Reading a nanobody interface with an SRPBCC family protein

The starting design is a nanobody (VHH) set against an SRPBCC family protein from Nitrososphaerota. Structures and binding effects here are inferred by computation, and none has been observed experimentally.

Target: MSKTVLSHNKNGSFSGMVSQSITINVSVSTLWKEVGNFGGLSDWVLDVKKTEFLSKIKNDVGAARKIMFSDGSTVIEYAVGWKEKEYLSYIATSGLPLDGYHATLSITPKGKSCNLGWSSFLISQDSDKKKFEEFLTFMESFYSKSLETLKENLEKAT

Starting design: EVQLVESGGGLVQPGGSLRLSCAASDYIFSRHIMGWYRQAPGKGREFVAAINLDGITKYADSVKGRFTISRDNSKNTVYLQMNSLRAEDTAVYYCAALGTLFHLDDYWGQGTQVTVSS

In silico complex, binder last:
């Protein structure tokens, strides 16, 4: 399942998940140079114009980034989990139409290649299930398009 | 359901000026690209101007240099200053709140008539 509504909460909100993955024909170290660069989103994440750090910490738990998109929208995110060459996780605190967002980028070695997973847990702001499901579908596409760009970038350079 | 409220339309002579206003809720205004479209009788709705969340503007070629879009975030209001008006500017002008990457819905006002006539 690449997306699903997980629960209808007692306060009326919905919880859900989105998950996408891609196989990239590069080493773990090569992939981590891009994925583990918390400020490098404009290289591969869909419609990112630039990223600014809001913290002195950069590539570790506690790093804070302001992501600016081409349409002028912004999202603020904090790294909350960090294991070099394995995974990072982050939360969004501003900019998404959600009451909660926690996401993980994870690397699994596959011989000479890697599998990169991008998954999230989401909490809706209101009780509109259809609107929430539409947002999950959008995030599914947002992840897959961004992952395809990263794959193209890295495989072309090798 | 949140609405966009246009005002400032009217009758004006060629070469005159009008300022259109569009008030929106805080939710819509802070999350959407604000813009103006227009529709002349018997024609399709056409893009006039837009201003994104960063304040970056875009204009249709037919209005460049004559029209200026601006936003006042403290009043949740977008404006269209229309100078050097011509007969071909006669149309119903619609305020639009266009979806951004993470706020996907579009919203439209009811429209305000602008008539440029001697």
């Amino acid at each position: 399942m690449s997306k699903t509504v997980l629960s209808h909460n007692k306060n009326g909100s919905f919880s859900g998940m989105v998950s996408q993955s891609i196989t990239i024909n590069v080493s773990v170290s090569t992939l981590w140079k891009e994925v583990g660069n918390f400020g490098g989103l404009s290289d591969w994440v869909l419609d990112v114009k630039k990223t600014e750090f809001l913290s002195k910490i950069k590539n570790d738990v506690g790093a804070a980034r302001k992501i600016m998109f081409s349409d002028g929208s912004t999202v603020i995110e904090y790294a909350v989990g960090w294991k070099e060459k394995e995974y990072l996780s982050y939360i969004a605190t501003s900019g998404l139409p959600l009451d909660g967002y926690h996401a993980t980028l994870s690397i699994t070695p596959k011989g000479k290649s890697c599998n990169l997973g991008w998954s999230s847990f989401l909490i809706s702001q209101d009780s509109d299930k259809k609107k929430f499901e539409e947002f999950l579908t959008f995030m599914e596409s947002f992840y897959s398009k961004s992952l395809e760009t990263l794959k193209e970038n890295l495989e072309k350079a090798t | 359901e949140v609405q966009l409220v246009e005002s400032g339309g009217g009758l004006v002579q060629p070469g005159g000026s009008l300022r259109l206003s569009c008030a929106a809720s805080d939710y819509i205004f802070s999350r959407h690209i604000m813009g103006w479209y227009r529709q002349a009788p018997g024609k399709g709705r056409e893009f006039v101007a837009a201003i994104n969340l960063d304040g970056i503007t875009k204009y249709a070629d037919s209005v460049k240099g004559r029209f200026t879009i601006s936003r006042d975030n403290s009043k949740n209001t977008v404006y269209l200053q229309m100078n050097s008006l011509r007969a071909e500017d006669t149309a119903v002008y619609y305020c639009a709140a266009l979806g951004t990457l993470f706020h996907l819905d579009d919203y439209w006002g009811q429209g305000t008539q602008v008539t440029v006539s001697s």

Numbering is sequential along each chain, without antibody conventions. The binder's CDR3 loop lies in a largely hydrophobic site framed by the target's helix residues Phe135, Phe138, Met139 and Phe142, strand residues Phe69 and Val75, and loop residues Leu96 and Pro97. CDR2 rests alongside, on the target's Asp71 to Ser73. Each variant is built on, and compared with, the working design, meaning the best so far.

1. The binder's Leu101, in CDR3, packs against target Phe69 and Phe138, and its backbone hydrogen-bonds to target Asp71. What is the expected binding outcome of Leu101→Lys? Result: Probably much diminished binding. No reliable pose emerges, perhaps because burying a charge between aromatic rings is costly.

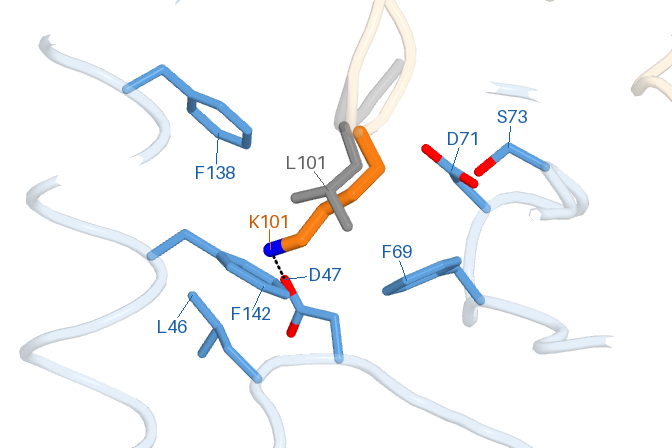
Leu101→Lys near target Phe69, Asp71 and Phe138, with the old side chain gray, the new one orange and target residues blue. These views use one predicted model apiece and draw its polar contacts as dashes; some don't hold up in repeat predictions, and the text doesn't count them.

2. The binder's Thr100 rests on target Asp71, next to Leu101 and its aromatic partners. Which way do Thr100→Arg and Leu101→Phe together shift predicted affinity? Result: Downward; affinity likely drops sharply. The placement becomes uncertain. Both side chains grow, so either could crowd the site.

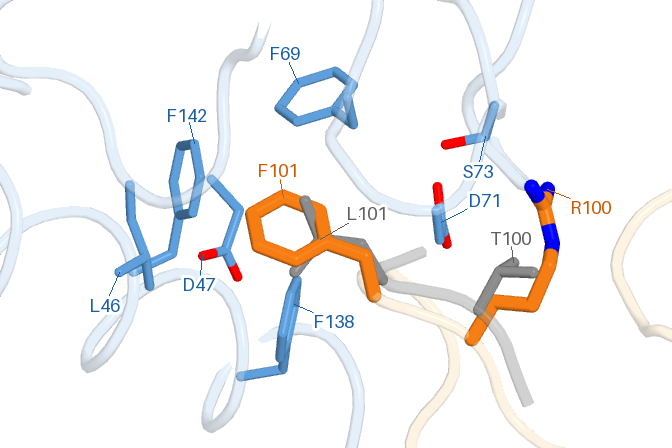
Leu101→Phe and Thr100→Arg near target Phe69, Asp71 and Phe138.

3. If Leu101→Asn replaces the side chain touching target Phe69 and Phe138, is the modelled complex more or less stable? Result: Less stable in the prediction, with no dependable pose. Asparagine is close to leucine in size, so polarity is the likely problem.

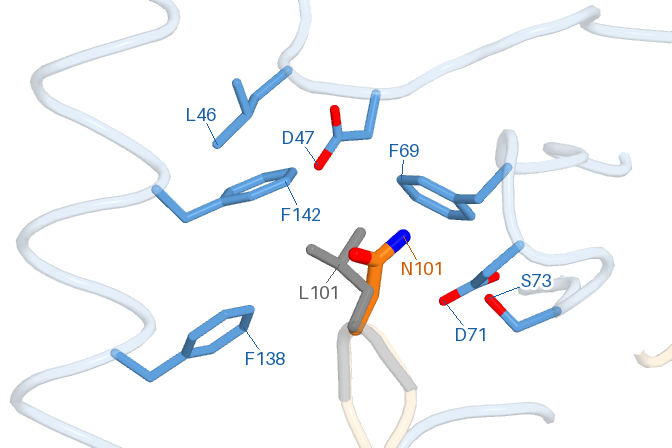
Leu101→Asn near target Phe69, Asp71 and Phe138.

4. The binder's Ile56, in CDR2, has no lasting target contact, while Leu101 meets target Phe69, Asp71 and Phe138. Is the variant with Ile56→Thr and Leu101→Arg a poorer binder than the working design? Result: Yes, it is predicted to be far poorer, and its position is unresolved. A charge at 101 is the likelier cause, though the edits are not separated.

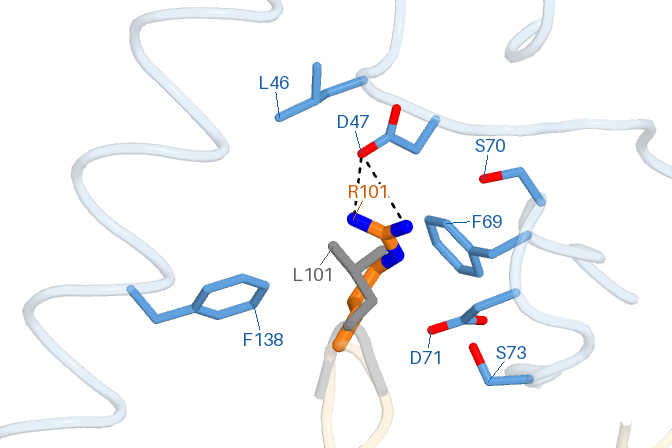
Leu101→Arg near target Asp47, Phe69 and Phe138.

5. The binder's Phe102 nestles among target Phe69, Val75, Leu96, Phe135, Phe138, Met139 and Phe142, and its Leu104 touches target Phe138. Is Phe102→Val with Leu104→Met beneficial, detrimental or neutral? Result: Strongly detrimental to predicted binding. No convincing pose remains; valine probably leaves much of the pocket empty.

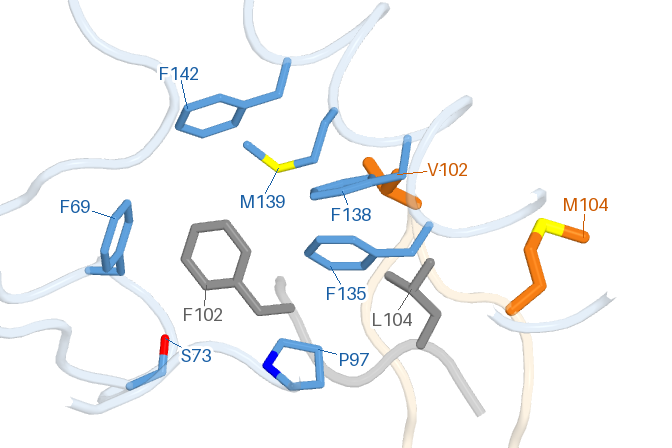
Phe102→Val and Leu104→Met near target Phe135, Phe138 and Met139, with the variant laid onto the earlier design's pose.

6. Phe102→Val, in that same pocket, now comes with Leu104→Phe, beside target Phe138. Does this variant gain or lose predicted affinity? Result: It is expected to lose a great deal, again without a clear pose. A ring at 104 apparently cannot replace one at 102, although neither edit is tested alone.

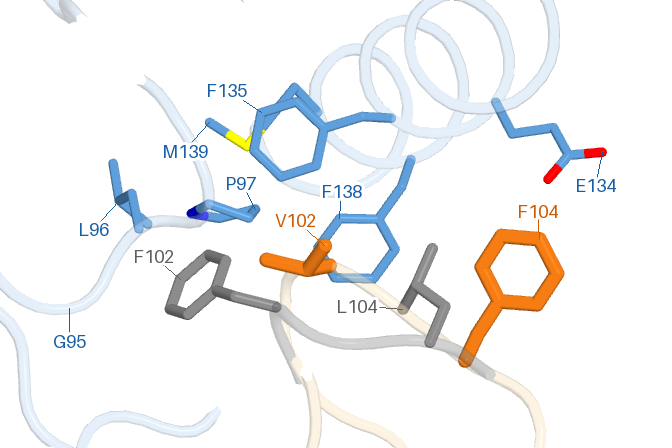
Phe102→Val and Leu104→Phe near target Leu96, Phe135 and Phe138.

7. The binder's Asn52, in CDR2, lies against target Asp71. What binding outcome is expected from Asn52→Leu? Result: Probably about unchanged binding. Leucine makes no consistent target contact, suggesting that the asparagine contributes little. The edit is not kept.

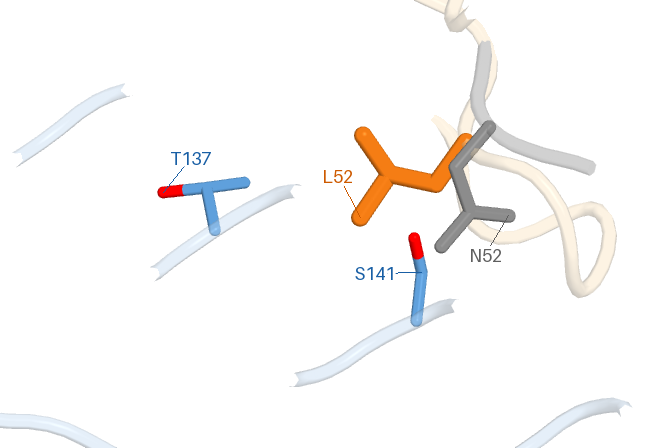
Asn52→Leu with target Thr137 and Ser141, the old binder laid onto the new pose.

8. The binder's Tyr27, in CDR1, has no persistent contact with the target. In which direction does Tyr27→Phe move predicted affinity? Result: Downward; affinity likely drops. Removing the hydroxyl leaves the pose in doubt, which the contacts do not explain.

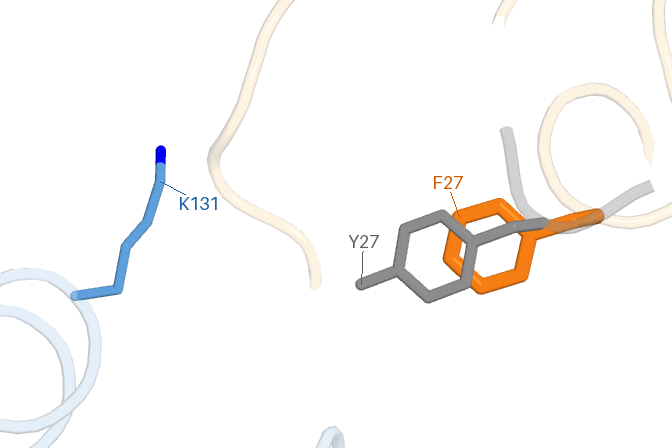
Tyr27→Phe with target Lys131.

9. The binder's His103, in CDR3, leans on target Pro97. Would His103→Tyr make the modelled complex more or less stable? Result: More stable, by prediction. Tyrosine packs against target Gly95, Leu96 and Pro97 and hydrogen-bonds to the Leu96 backbone. Its longer reach probably lets it cover this loop better. This variant becomes the working design.

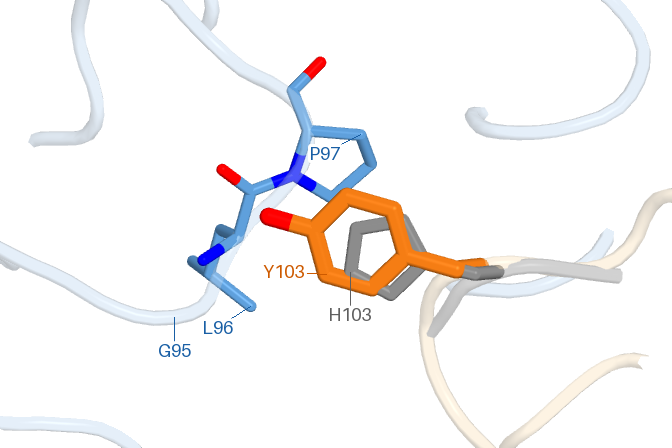
His103→Tyr near target Gly95, Leu96 and Pro97.

10. The binder's Ile33, in CDR1, grazes target Asp71, and Leu101 still meets target Phe69, Asp71 and Phe138. Do Ile33→Thr and Leu101→Ile give a poorer binder? Result: No, a better one is predicted. Thr33 also just brushes Asp71, while Ile101 keeps the old contacts and adds target Asp47 and Phe142. Isoleucine's branching may fit more snugly, but the credit belongs to the pair. Both edits join the working design.

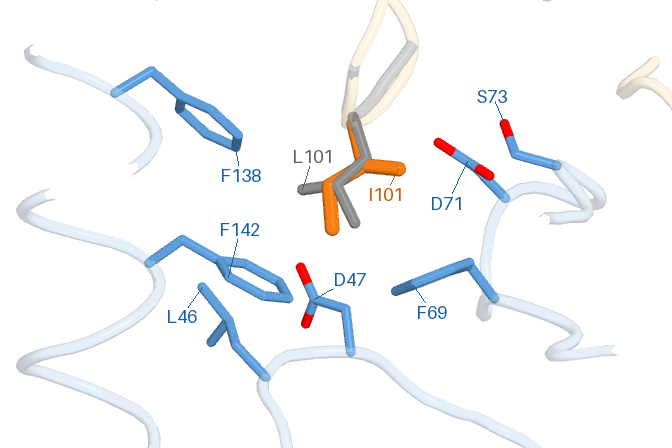
Leu101→Ile near target Asp47, Phe69, Phe138 and Phe142.

11. In the working design, the binder's Asp54 forms a salt bridge with target Lys49 and touches Gly72, while Thr100 rests on target Asp71. Which label fits Asp54→Asn with Thr100→Arg: beneficial, detrimental or neutral? Result: Severely detrimental to predicted binding, with no trustworthy pose. Losing the charge pair, crowding position 100, or both could be responsible.

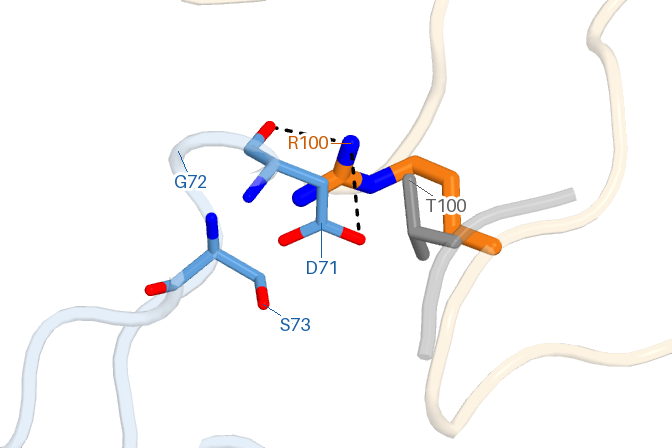
Thr100→Arg near target Asp71, Gly72 and Ser73.

12. The binder's Asn52 contacts target Asp71, and its Tyr107, in CDR3, skims target Lys131. Is affinity expected to be gained or lost with Asn52→His and Tyr107→Leu? Result: Lost, by a wide predicted margin. The pose is uncertain, and these modest contacts do not reveal which edit matters.

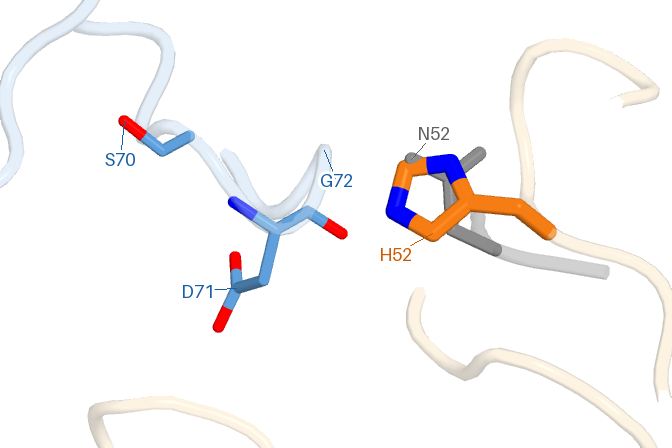
Asn52→His near target Ser70, Asp71 and Gly72.

13. Neither the binder's His32, in CDR1, nor its Ile56 touches the target consistently. What is the expected binding outcome of His32→Asn with Ile56→Arg? Result: Probably greatly diminished binding. The binder has no settled placement, and the contacts offer no explanation.

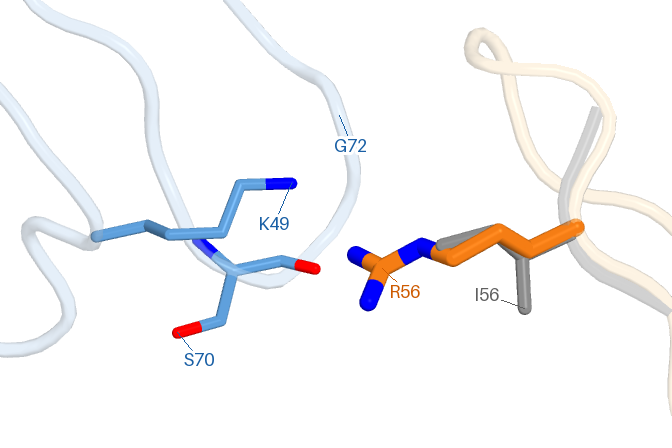
Ile56→Arg with target Lys49, Ser70 and Gly72, the variant laid onto the earlier design's pose.

14. The binder's Asn52 sits against target Asp71, while Gly99, in CDR3, has no regular target contact. Which way do Asn52→Leu and Gly99→Lys shift predicted affinity? Result: Upward; affinity likely rises. Leu52 packs on Asp71, Lys99 has no stable contact, and the binder's Leu104 newly reaches target Phe135. Replacing a flexible glycine may steady CDR3. Asn52→Leu was neutral in an earlier background, but Lys99 is never tested alone. Both edits enter the working design.

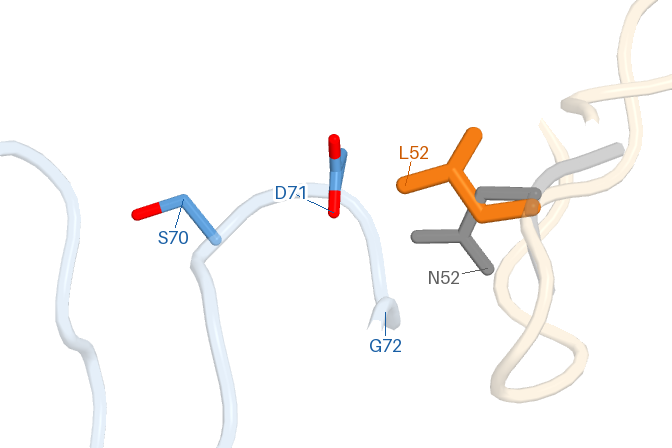
Asn52→Leu near target Ser70, Asp71 and Gly72.

15. The binder's Ile101 packs against target Asp47, Phe69, Phe138 and Phe142, and Tyr103 covers target Gly95 to Pro97. With Ile101→Lys and Tyr103→Lys, is the modelled complex more or less stable? Result: Much less stable in the prediction, and no credible pose is found. Both charges probably suit these largely nonpolar surfaces badly.

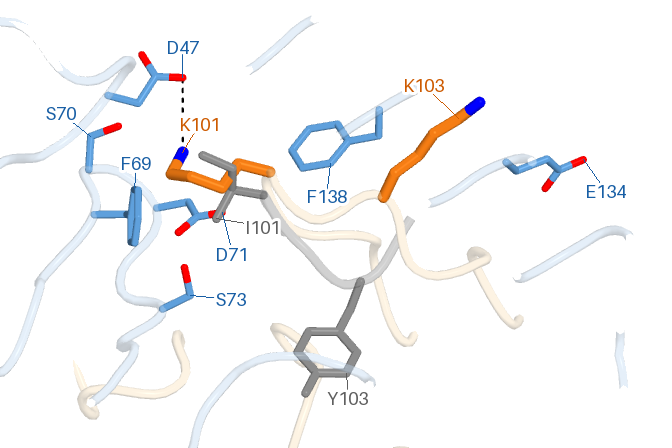
Ile101→Lys and Tyr103→Lys with target Asp47, Phe69, Asp71 and Phe138.

16. The binder's Leu53, in CDR2, lies on target Gly72 and Ser73, and Ile101 meets target Asp47, Phe69, Phe138 and Phe142. Is the variant with Leu53→Thr and Ile101→His a poorer binder? Result: Yes, it is predicted to be much poorer. Thr53 trades its packing for a hydrogen bond to the target's Gly72 backbone. His101 retains all of isoleucine's partners, including the backbone bond to target Asp71. Lost packing at 53 or a polar ring at 101 may be the cost.

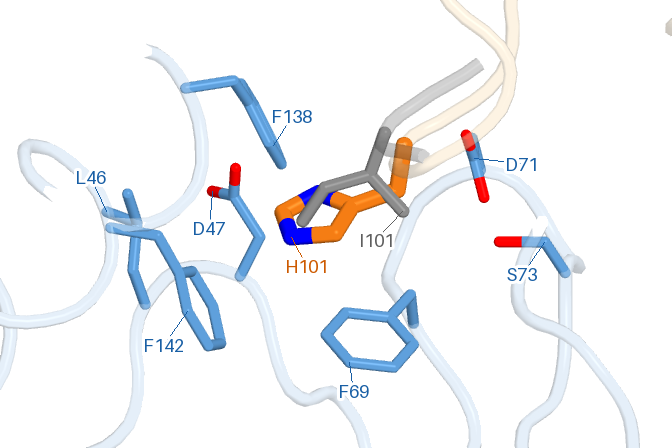
Ile101→His near target Asp47, Phe69, Phe138 and Phe142.

17. The binder's Leu53 touches target Gly72 and Ser73, and Phe102 occupies the hydrophobic pocket. Would you call Leu53→Asn with Phe102→Leu beneficial, detrimental or neutral? Result: Highly detrimental to predicted binding, leaving the pose undetermined. Leucine may underfill the pocket, though the polar residue at 53 could also contribute.

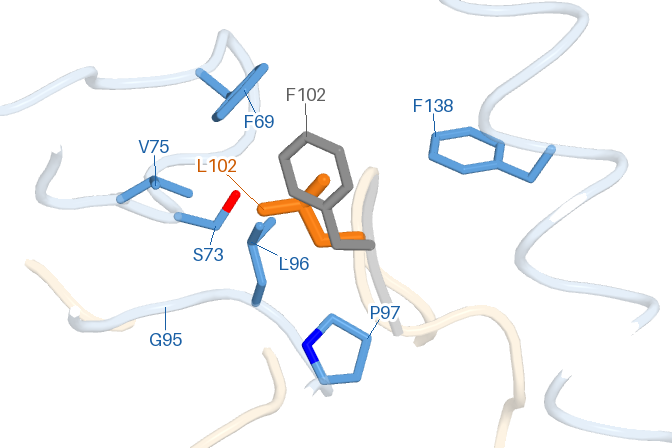
Phe102→Leu near target Phe69, Val75, Leu96 and Phe138.

18. The binder's Tyr103 spans target Gly95 to Pro97 and hydrogen-bonds to the Leu96 backbone. Does Tyr103→Arg gain or lose predicted affinity? Result: It loses a large amount in the prediction. Arginine keeps only the Pro97 contact, and the hydrogen bond disappears. A flexible, charged chain seems a poor substitute for the ring and hydroxyl.

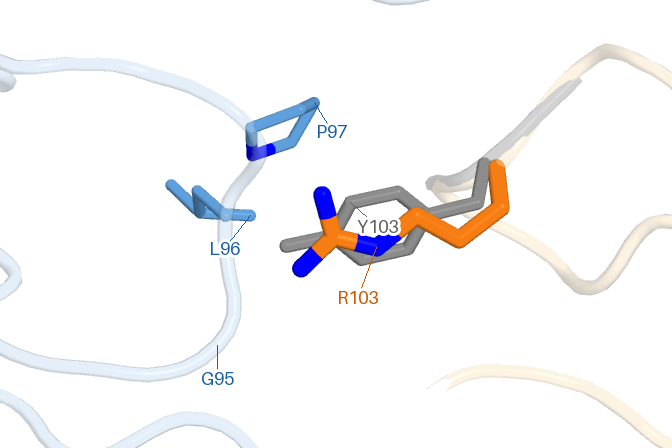
Tyr103→Arg near target Gly95, Leu96 and Pro97.

The best design overall is variant 14, carrying Ile33→Thr, Asn52→Leu, Gly99→Lys, Leu101→Ile and His103→Tyr. It is predicted to bind far better than the starting design, with a confidently modelled interface.

Final design: EVQLVESGGGLVQPGGSLRLSCAASDYIFSRHTMGWYRQAPGKGREFVAAILLDGITKYADSVKGRFTISRDNSKNTVYLQMNSLRAEDTAVYYCAALKTIFYLDDYWGQGTQVTVSS

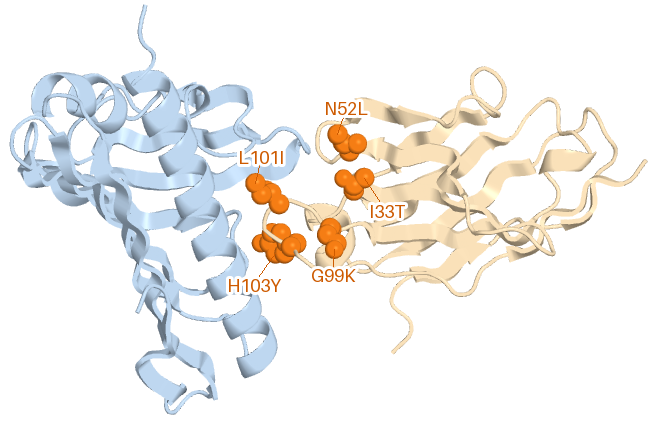
The whole final complex, with the target pale blue, the binder pale orange and side chains that differ from the start as orange spheres.

For this target, the predictions favor an interface carried by binder positions 101 to 104. Position 101 suits a branched aliphatic side chain against target Phe69 and Phe138, with its backbone bonded to target Asp71. Position 102 appears to need phenylalanine's bulk in the pocket, and 103 favors tyrosine along target Gly95 to Pro97. Leucine at 104 covers target Phe135 and Phe138.

At the edges, the best design holds binder Leu52, Leu53, Asp54 and Thr100 against target Asp71 to Ser73, and binder Asp105 forms a salt bridge with target Lys131. The predictions argue against polar or charged residues at 101 and positive ones at 103. From paired edits only, they also discourage smaller residues at 102, arginine at 100 and polar replacements at 53. Even positions without steady contacts, such as binder Tyr27, cannot be assumed free to change.